Client: How does a nanobody grip a surface that mixes greasy side chains with charges of both signs? The target is pyridoxamine 5'-phosphate oxidase from a Chloroflexota bacterium.

Target sequence: MNIPEPERPHMPDSFGFSIEDYPFEPMSWQWVTEQLQTARNYWVATTRPSGRPHSVPVWGVWVDDAFHFATDPKGVTARNLIENPESVVNLESGDEVVILEGRFELHDSTPAIQVAFNAKYDMPWGEDETIPVFTLRVKKALAWTEANFPSNATRWRF

Starting nanobody: EVQLVESGGGLVQPGGSLRLSCAASGFYFVLFAMSWVRQAPGKGLEWIGRISISGSTKYNPSLKSLVTISRDNSKNTLYLQMNSLRAEDTATYYCATDGGWGGPSPLFYWGQGTTVTVSS

Computed backbone of the complex, before any changes:
């Protein structure tokens, strides 16, 4: 994955401050990947056929520069992603923020994905047993910390 | 309503070939790995093989040279090709969903089965 130049995200004046008063001090991509690797829960937003939003926490792994998760193939999340693969994935914290936007692709798990799931969650998946996984193809990432907002508010466009 | 409906069974001579079909409806077939299982008269269930959502297969080692599993996601259909059939292949053949997605991988939805008889 080629990492694009970090950018300052758009900041409307209605935020009650002038962005010109703050230097741009971007988050590193390494910080983002460390948050993605260590997080245990990920919030996945999907769209129902009606257009109504749906959001649930899932277990997942960051492997080979991508986010992967598995879910009940009978469930709402799986059905929504088959019909509309556009999604947003965010971590739990509003103070140390990571947001990923992109499209999910459905495929068989790889050994690397299975090893990562087993190590992280003590999952009973066999190493030689493939399972269906959804992998996020990231189009945009956002990150910041509350402590240094807005100076460190950062966007990557892939 | 979830349905798995097998077809293509019947009487076949030893050494013959047969292709079984399993038509799926009432669920998103593309999300499920699938298995074939058989049960000979008076015997227990015998797993034949599994096919992943992308078409990757695994087989019972004792049957690997005799069977081929395939799927057509556009038609929601699973297939079992059997060759060089023997009298011991006489059984009822079932298709089932085979999801390994977070815990034990039970065969969850099952068809009613189709009977194959191998006899002279």
């Amino acid at each position: 994955m080629n990492i694009p130049e970090p950018e300052r995200p758009h900041m409307p004046d209605s935020f009650g401050f002038s962005i010109e008063d703050y230097p741009f001090e971007p988050m590193s991509w390494q910080w983002v990947t460390e948050q993605l690797q260590t997080a245990r829960n990920y919030w996945v937003a999907t769209t129902r056929p009606s257009g109504r939003p749906h959001s649930v926490p899932v277990w997942g792994v960051w492997v080979d520069d991508a986010f992967h998760f598995a879910t009940d193939p009978k469930g709402v999340t799986a059905r929504n992603l088959i019909e509309n693969p556009e999604s947003v994935v965010n971590l739990e914290s509003g103070d140390e923020v990571v947001i990923l936007e992109g499209r999910f692709e459905l495929h068989d798990s790889t050994p690397a994905i299975q090893v990562a799931f087993n190590a992280k969650y003590d999952m009973p998946w066999g190493e030689d047993e493939t399972i269906p996984v959804f992998t996020l193809r990231v189009k945009k990432a956002l990150a910041w910390t509350e402590a240094n907002f807005p100076s460190n508010a950062t966007r990557w466009r892939f | 309503e979830v349905q798995l409906v097998e077809s293509g069974g019947g009487l076949v001579q030893p050494g013959g070939s047969l292709r079984l079909s399993c038509a799926a409806s009432g669920f998103y077939f593309v999300l499920f790995a699938m298995s074939w299982v058989r049960q000979a008269p008076g015997k227990g269930l015998e797993w034949i093989g599994r096919i992943s959502i992308s078409g990757s297969t695994k087989y019972n080692p004792s049957l690997k040279s005799l069977v081929t599993i395939s799927r057509d996601n556009s038609k929601n259909t699973l297939y079992l090709q059997m060759n060089s059939l023997r009298a011991e292949d006489t059984a009822t053949y079932y298709c089932a969903t085979d999801g390994g997605w977070g815990g034990p991988s039970p065969l969850f939805y099952w068809g009613q089965g189709t009977t194959v008889t191998v006899s002279s």

Consultant: It has to cover nonpolar surface while leaving polar groups with either a partner or access to water. Every structure and effect on binding here is a computer prediction, not a measurement. Each trial is compared with the template, the best design so far.

Client: Does Phe108Asp weaken or strengthen binding?

Consultant: It greatly strengthens predicted binding, and this variant becomes the template. In the binder's CDR3, Phe108 rests against target Lys74, whereas aspartate forms a salt bridge with it. Pairing that charge seems worth more than covering it, even though binder Lys58 loses a salt bridge to target Asp128.

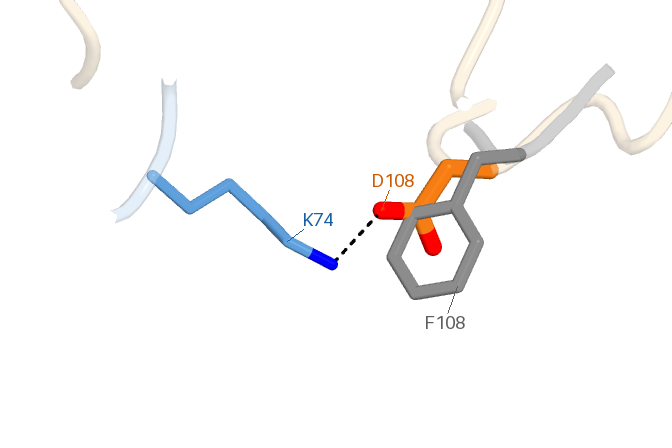
Phe108Asp beside target Lys74, with the old side chain gray, the new one orange and the target blue. The close-ups each come from a single predicted structure, whose polar contacts are dashed; the text counts only contacts that most of the models share.

Client: What impact does Trp101Phe have on binding strength?

Consultant: Predicted strength is essentially unaffected, so the template stays. This CDR3 tryptophan lies against target Thr71, Asp72 and Pro73, while phenylalanine only grazes Ala70, Trp125 and Ile131. The larger ring's contacts appear dispensable.

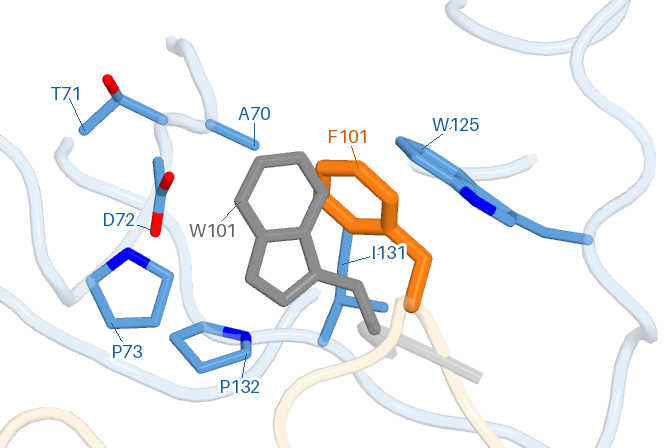
Trp101Phe near target Ala70 to Pro73, Trp125 and Ile131.

Client: Do Leu31Ile, Ile53Leu and Ser56Trp together make a better or a worse binder?

Consultant: A far worse one, by prediction, and they are dropped. Binder Leu31 nestles among target Pro73, Ala78, Ile82, Leu106 and Phe134, and binder Ile53 meets Leu106, His107 and Pro132. Binder Ser56 just brushes target Asp108. The variant cannot be placed reliably. Altered branching or added bulk could spoil the fit, but neither is isolated.

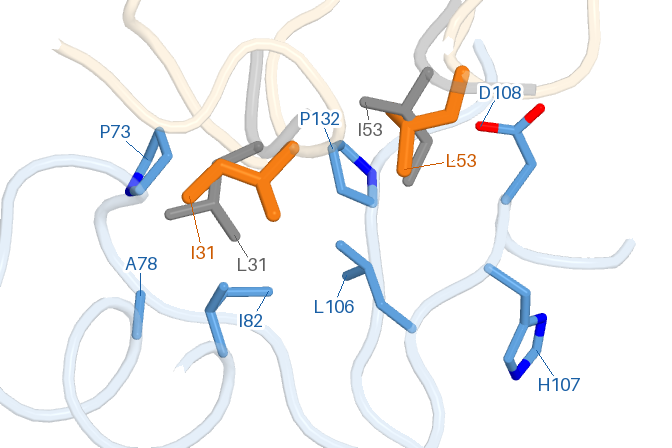
Leu31Ile and Ile53Leu among target residues including Pro73, Ile82, Leu106 and Pro132.

Client: Are Tyr28Asp, Arg50Ser and Lys58Asn likely to reinforce the interaction?

Consultant: No, they are expected to undermine it severely, so the template holds. Binder Tyr28 lies along the target's helical Arg79, Ile82 and Glu83, hydrogen bonding to the last. Binder Arg50 and Lys58 form salt bridges with target Glu129 and hydrogen bonds to nearby backbone. The variant has no dependable docking position, plausibly because it loses the ring and both positive charges together.

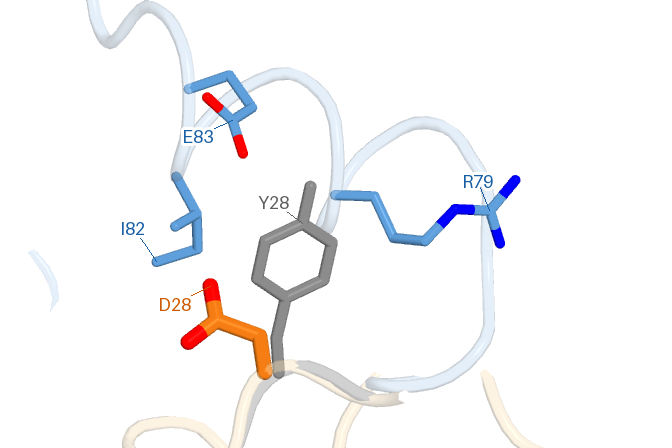
Tyr28Asp, overlaid on the template's pose, beside target Arg79, Ile82 and Glu83.

Client: What happens to binding with Tyr28Gly, Arg50Gln and Tyr109Trp?

Consultant: Modelled binding decreases, and none is kept. Gly28 hardly reaches target Ile82, and Gln50 gives up arginine's links to target Glu129 and Thr130. Trp109 leans on target Lys74 as tyrosine does, while binder Leu31 loses target Leu106. The lost contacts probably matter, though their shares are unclear.

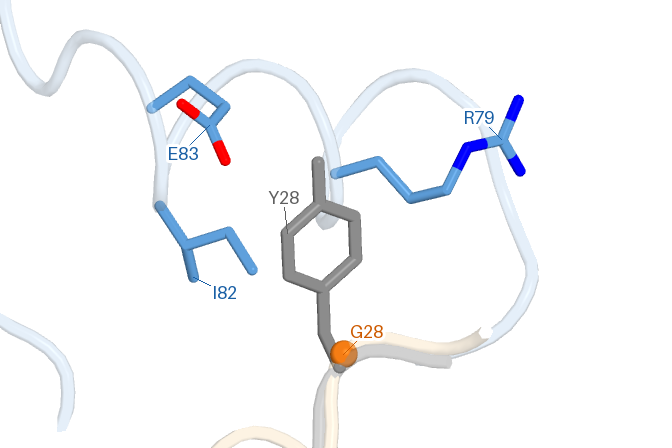
Tyr28Gly facing target Arg79, Ile82 and Glu83.

Client: Does Asp98Glu weaken or strengthen binding?

Consultant: Neither; computed binding is steady, and the template retains Asp98. Neither acid makes a lasting target contact from this CDR3 position, which may be why the extra length matters little.

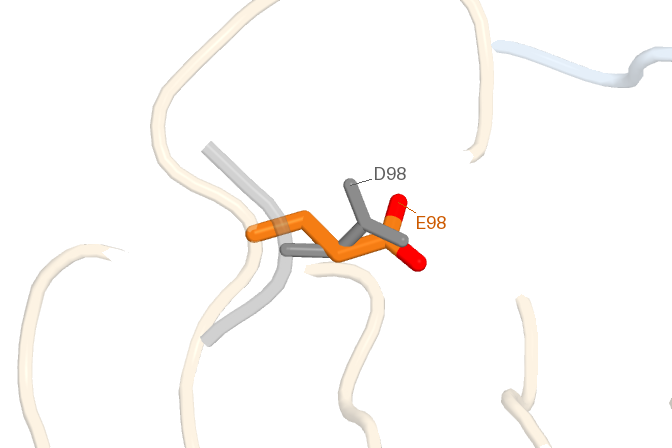
Asp98Glu, with no target residue near enough to draw.

Client: Identify the impact of Tyr28Arg, Gly103Arg and Asp108Thr.

Consultant: Predicted binding strength falls steeply, so the template stands. The mutations remove the tyrosine on the helix and the acid paired with target Lys74, and add bulk where glycine skims target Glu129. No trustworthy arrangement emerges for the variant, and any of the three could contribute.

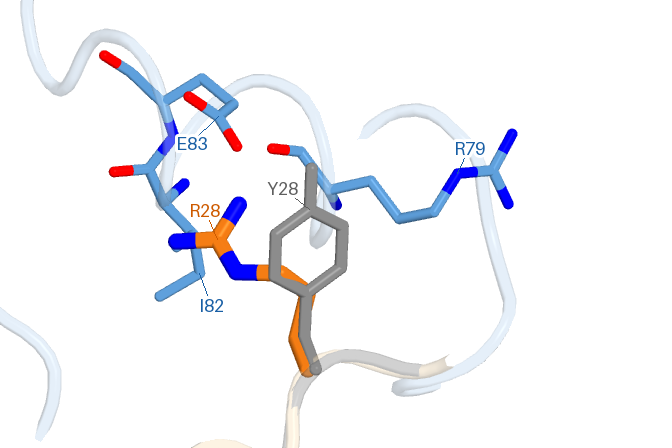
Tyr28Arg, overlaid on the template's pose, near target Arg79, Ile82 and Glu83.

Client: Does Ser54Gln give a better or a worse binder?

Consultant: A better one in the predictions, and it joins the template. Ser54, in CDR2, has only glancing contact with target His107 and the target's own Asp108. Glutamine settles against both, and the residue gains hydrogen bonds with that aspartate involving each partner's backbone. Its longer reach probably helps secure CDR2 to this strand.

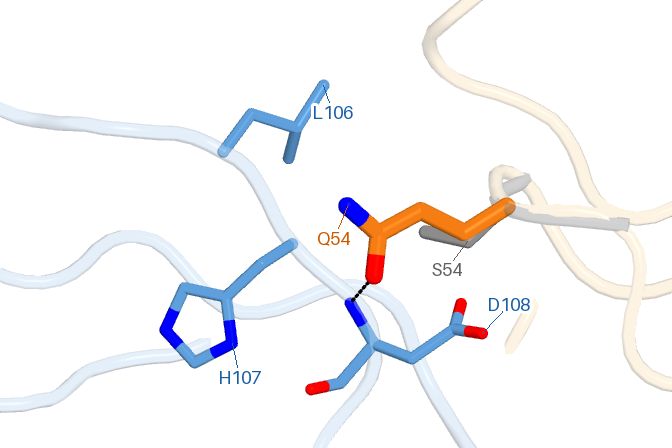
Ser54Gln alongside target Leu106, His107 and Asp108.

Client: Is Leu31Ser likely to reinforce the interaction?

Consultant: No, it is predicted to undermine it badly, and leucine stays. This CDR1 side chain fills the nonpolar patch formed by target Pro73, Ala78, Ile82, Leu106 and Phe134. With small, polar serine, the binder finds no convincing placement. Since the mutation comes alone, it points to Leu31 as a hydrophobic anchor.

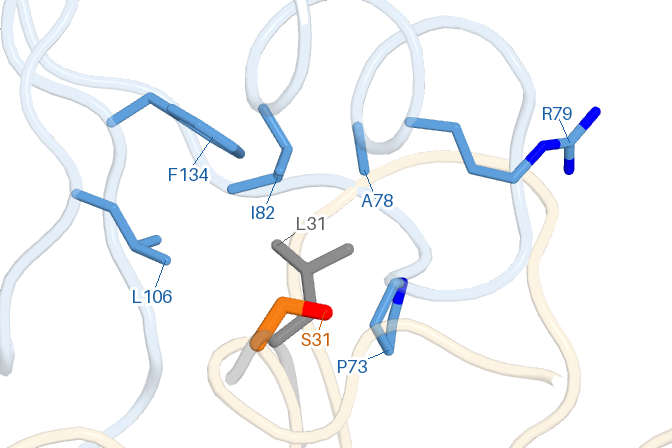
Leu31Ser, overlaid on the template's pose, amid target Pro73, Ala78, Ile82, Leu106 and Phe134.

Client: Suppose Gly99Asn, Gly100Ala and Trp101Phe go in together. What happens?

Consultant: Predicted binding increases, and all three enter the template. Asn99 reaches target Pro73, where glycine has no stable contact. Position 100 touches the target only lightly either way. Phe101 keeps the tryptophan's current partners, target Ala70 and Thr71, and adds Asp72. Replacing two glycines may also stiffen CDR3, but the credit belongs to the group.

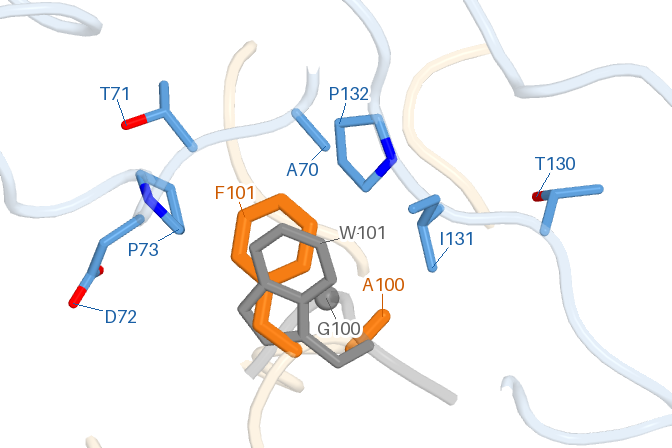
Trp101Phe and Gly100Ala near target Ala70 to Pro73 and Thr130 to Pro132.

Client: Does Ala100Val weaken or strengthen binding?

Consultant: Neither, as modelled, so alanine remains. Valine turns faint contact with target Glu129 and Ile131 into packing against Trp125 and Ile131, and binder Phe101 also reaches Trp125. Meanwhile binder Lys58 leaves target Asp128, so the gains and loss may cancel.

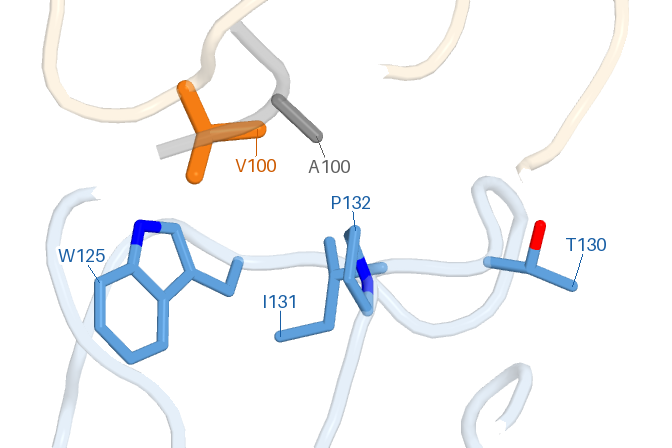
Ala100Val beside target Trp125, Thr130, Ile131 and Pro132.

Client: What is the impact of Tyr28Trp on binding strength?

Consultant: Computed strength drops sharply, and tyrosine is retained. Tryptophan still covers target Arg79, Ile82 and Glu83, but the hydrogen bond to Glu83 is gone. An aromatic ring alone seems insufficient: the helix probably favors tyrosine's hydroxyl, its slimmer shape, or both.

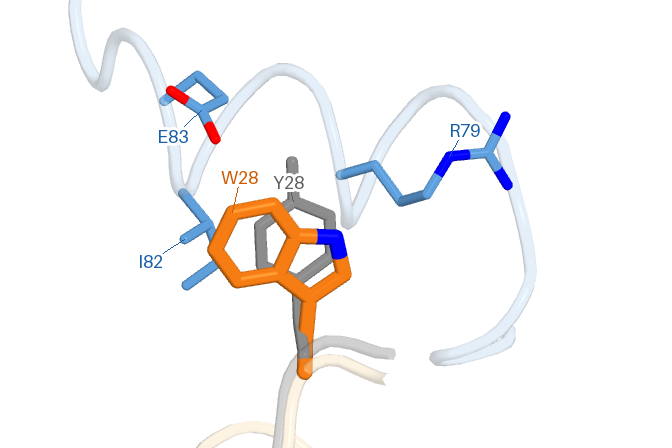
Tyr28Trp against target Arg79, Ile82 and Glu83.

Client: Is the binder better or worse with Ser56Asp, Asn99Asp and Phe101Tyr?

Consultant: Predicted to be worse, so the template is unchanged. Asp99 still meets target Pro73 but brings a negative charge close to target Asp72. Asp56, like serine, grazes target Asp108, and also Thr130. Tyr101 adds target Pro73 to the ring's contacts. Repulsion between acids is a plausible cause, though not isolated.

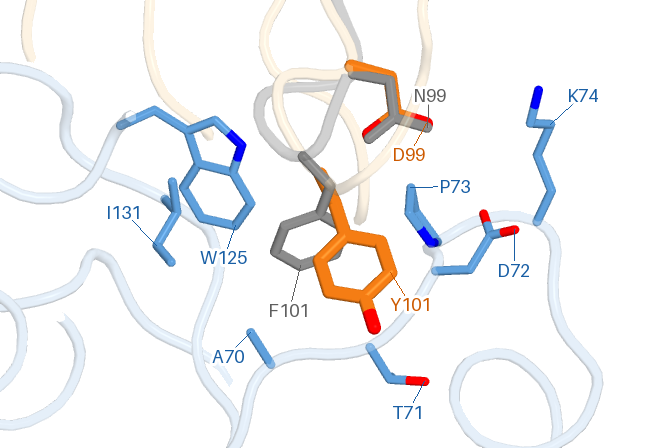
Phe101Tyr and Asn99Asp near target Ala70 to Lys74.

Client: Is Ile53Val likely to reinforce the interaction?

Consultant: No, it is expected to undermine it, and isoleucine stays. Valine, one carbon smaller, keeps target Leu106 and Pro132 but loses His107. Binder Leu31 also loses target Leu106, and binder Arg50 its hydrogen bond to the target's Thr130 backbone. That carbon may help seat the neighboring contacts.

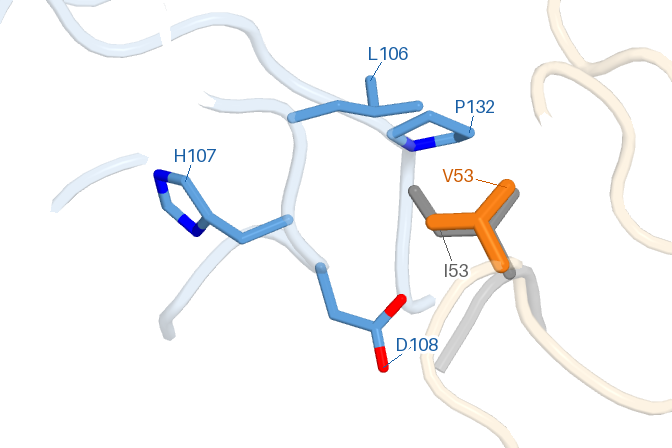
Ile53Val beside target Leu106, His107, Asp108 and Pro132.

Client: What happens on introducing Phe32Tyr, Ser52Gly and Asn99Gly?

Consultant: Modelled binding decreases greatly, and none carries forward. Tyr32 keeps target Pro73 but loses Lys74, Gly52 cannot make serine's hydrogen bond to target Asp108, and Gly99 loses target Pro73. Binder Tyr28 and Gln54 also lose packing against target Glu83 and Asp108, respectively. A new hydrogen bond from binder Ser56 to that aspartate apparently cannot compensate.

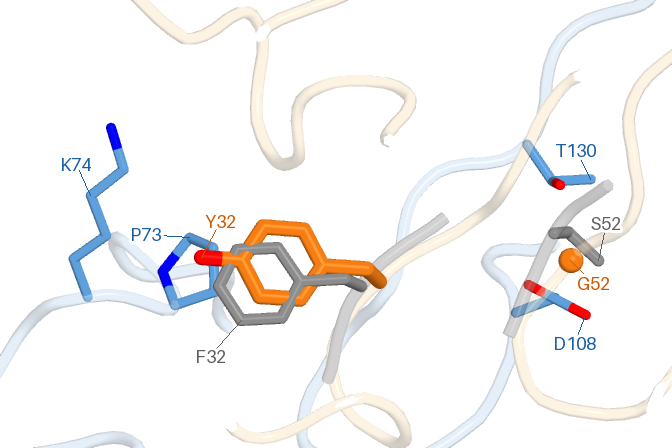
Phe32Tyr and Ser52Gly with target Pro73, Lys74, Asp108 and Thr130.

Client: Does Ser52Gly alone weaken or strengthen binding?

Consultant: It weakens predicted binding, so serine remains. Target Asp108 again loses its hydrogen bond from binder Ser52 and its packing with Gln54. Binder Ser56 bonds to it instead, and Phe101 gains target Trp125, seemingly without making up the loss. The decline is smaller than in the previous trial, suggesting that Phe32Tyr, Asn99Gly or both add harm there.

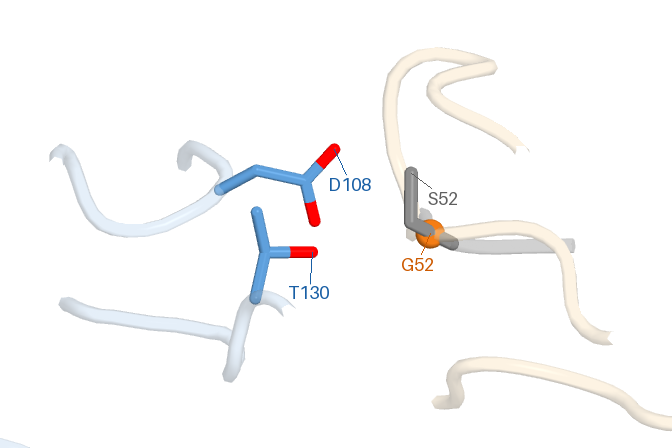
Ser52Gly near target Asp108 and Thr130.

Client: Identify the impact of Tyr28Asn, Arg50Lys and Gln54Ala.

Consultant: Predicted binding strength decreases, and the template stays. Asn28 only skims the helix, with no bond to target Glu83. Lys50 trades arginine's hydrogen bond to target Thr130 for a salt bridge with Glu129. Ala54 still contacts target Asp108 and bonds to it through its own backbone, but loses His107 and the other hydrogen bond. Binder Phe101 gains target Trp125, while Lys58 loses target Asp128. No single mutation can be blamed.

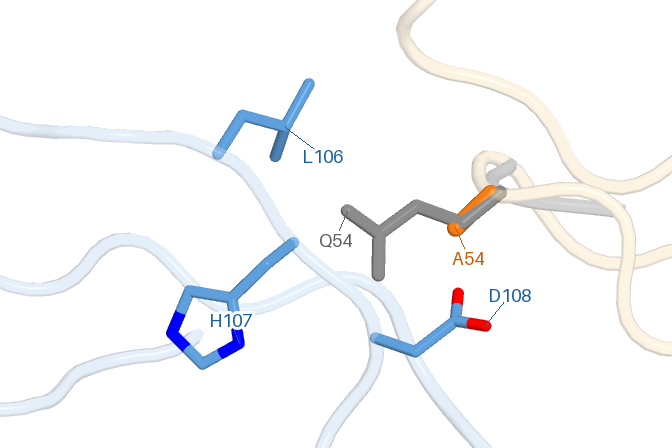
Gln54Ala alongside target Leu106, His107 and Asp108.

Client: Which design ranks best overall?

Consultant: The one carrying Ser54Gln, Gly99Asn, Gly100Ala, Trp101Phe and Phe108Asp. It ranks far above the start, and its interface is predicted with confidence.

Its sequence: EVQLVESGGGLVQPGGSLRLSCAASGFYFVLFAMSWVRQAPGKGLEWIGRISIQGSTKYNPSLKSLVTISRDNSKNTLYLQMNSLRAEDTATYYCATDNAFGGPSPLDYWGQGTTVTVSS

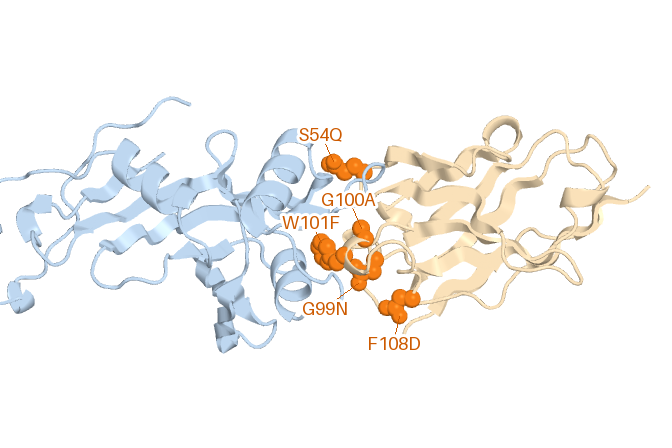
The final complex, with the target pale blue, the binder pale orange and side chains that differ from the start as orange spheres.

Client: What does this target want from a binder?

Consultant: The predictions favor a closely fitted nonpolar center with polar partners around it. Binder Leu31 and Ile53 cover the patch around target Leu106, and Tyr28 lies on the helix, hydrogen bonding to target Glu83. Binder Ser52 and Gln54 supply hydrogen bonds to target Asp108, while Arg50 reaches the target's Thr130 backbone. Target Lys74 favors an acid at binder position 108, with the rings of Phe32 and Tyr109 alongside.

CDR3 allows some latitude: either acid at 98, alanine or valine at 100, and tryptophan or phenylalanine at 101, with Asn99, Ala100 and Phe101 favored as a set. The predictions argue against shrinking binder positions 31, 52 or 53, against replacing Tyr28 even with a larger ring, and, more tentatively, against adding acids near target Asp72 and Asp108.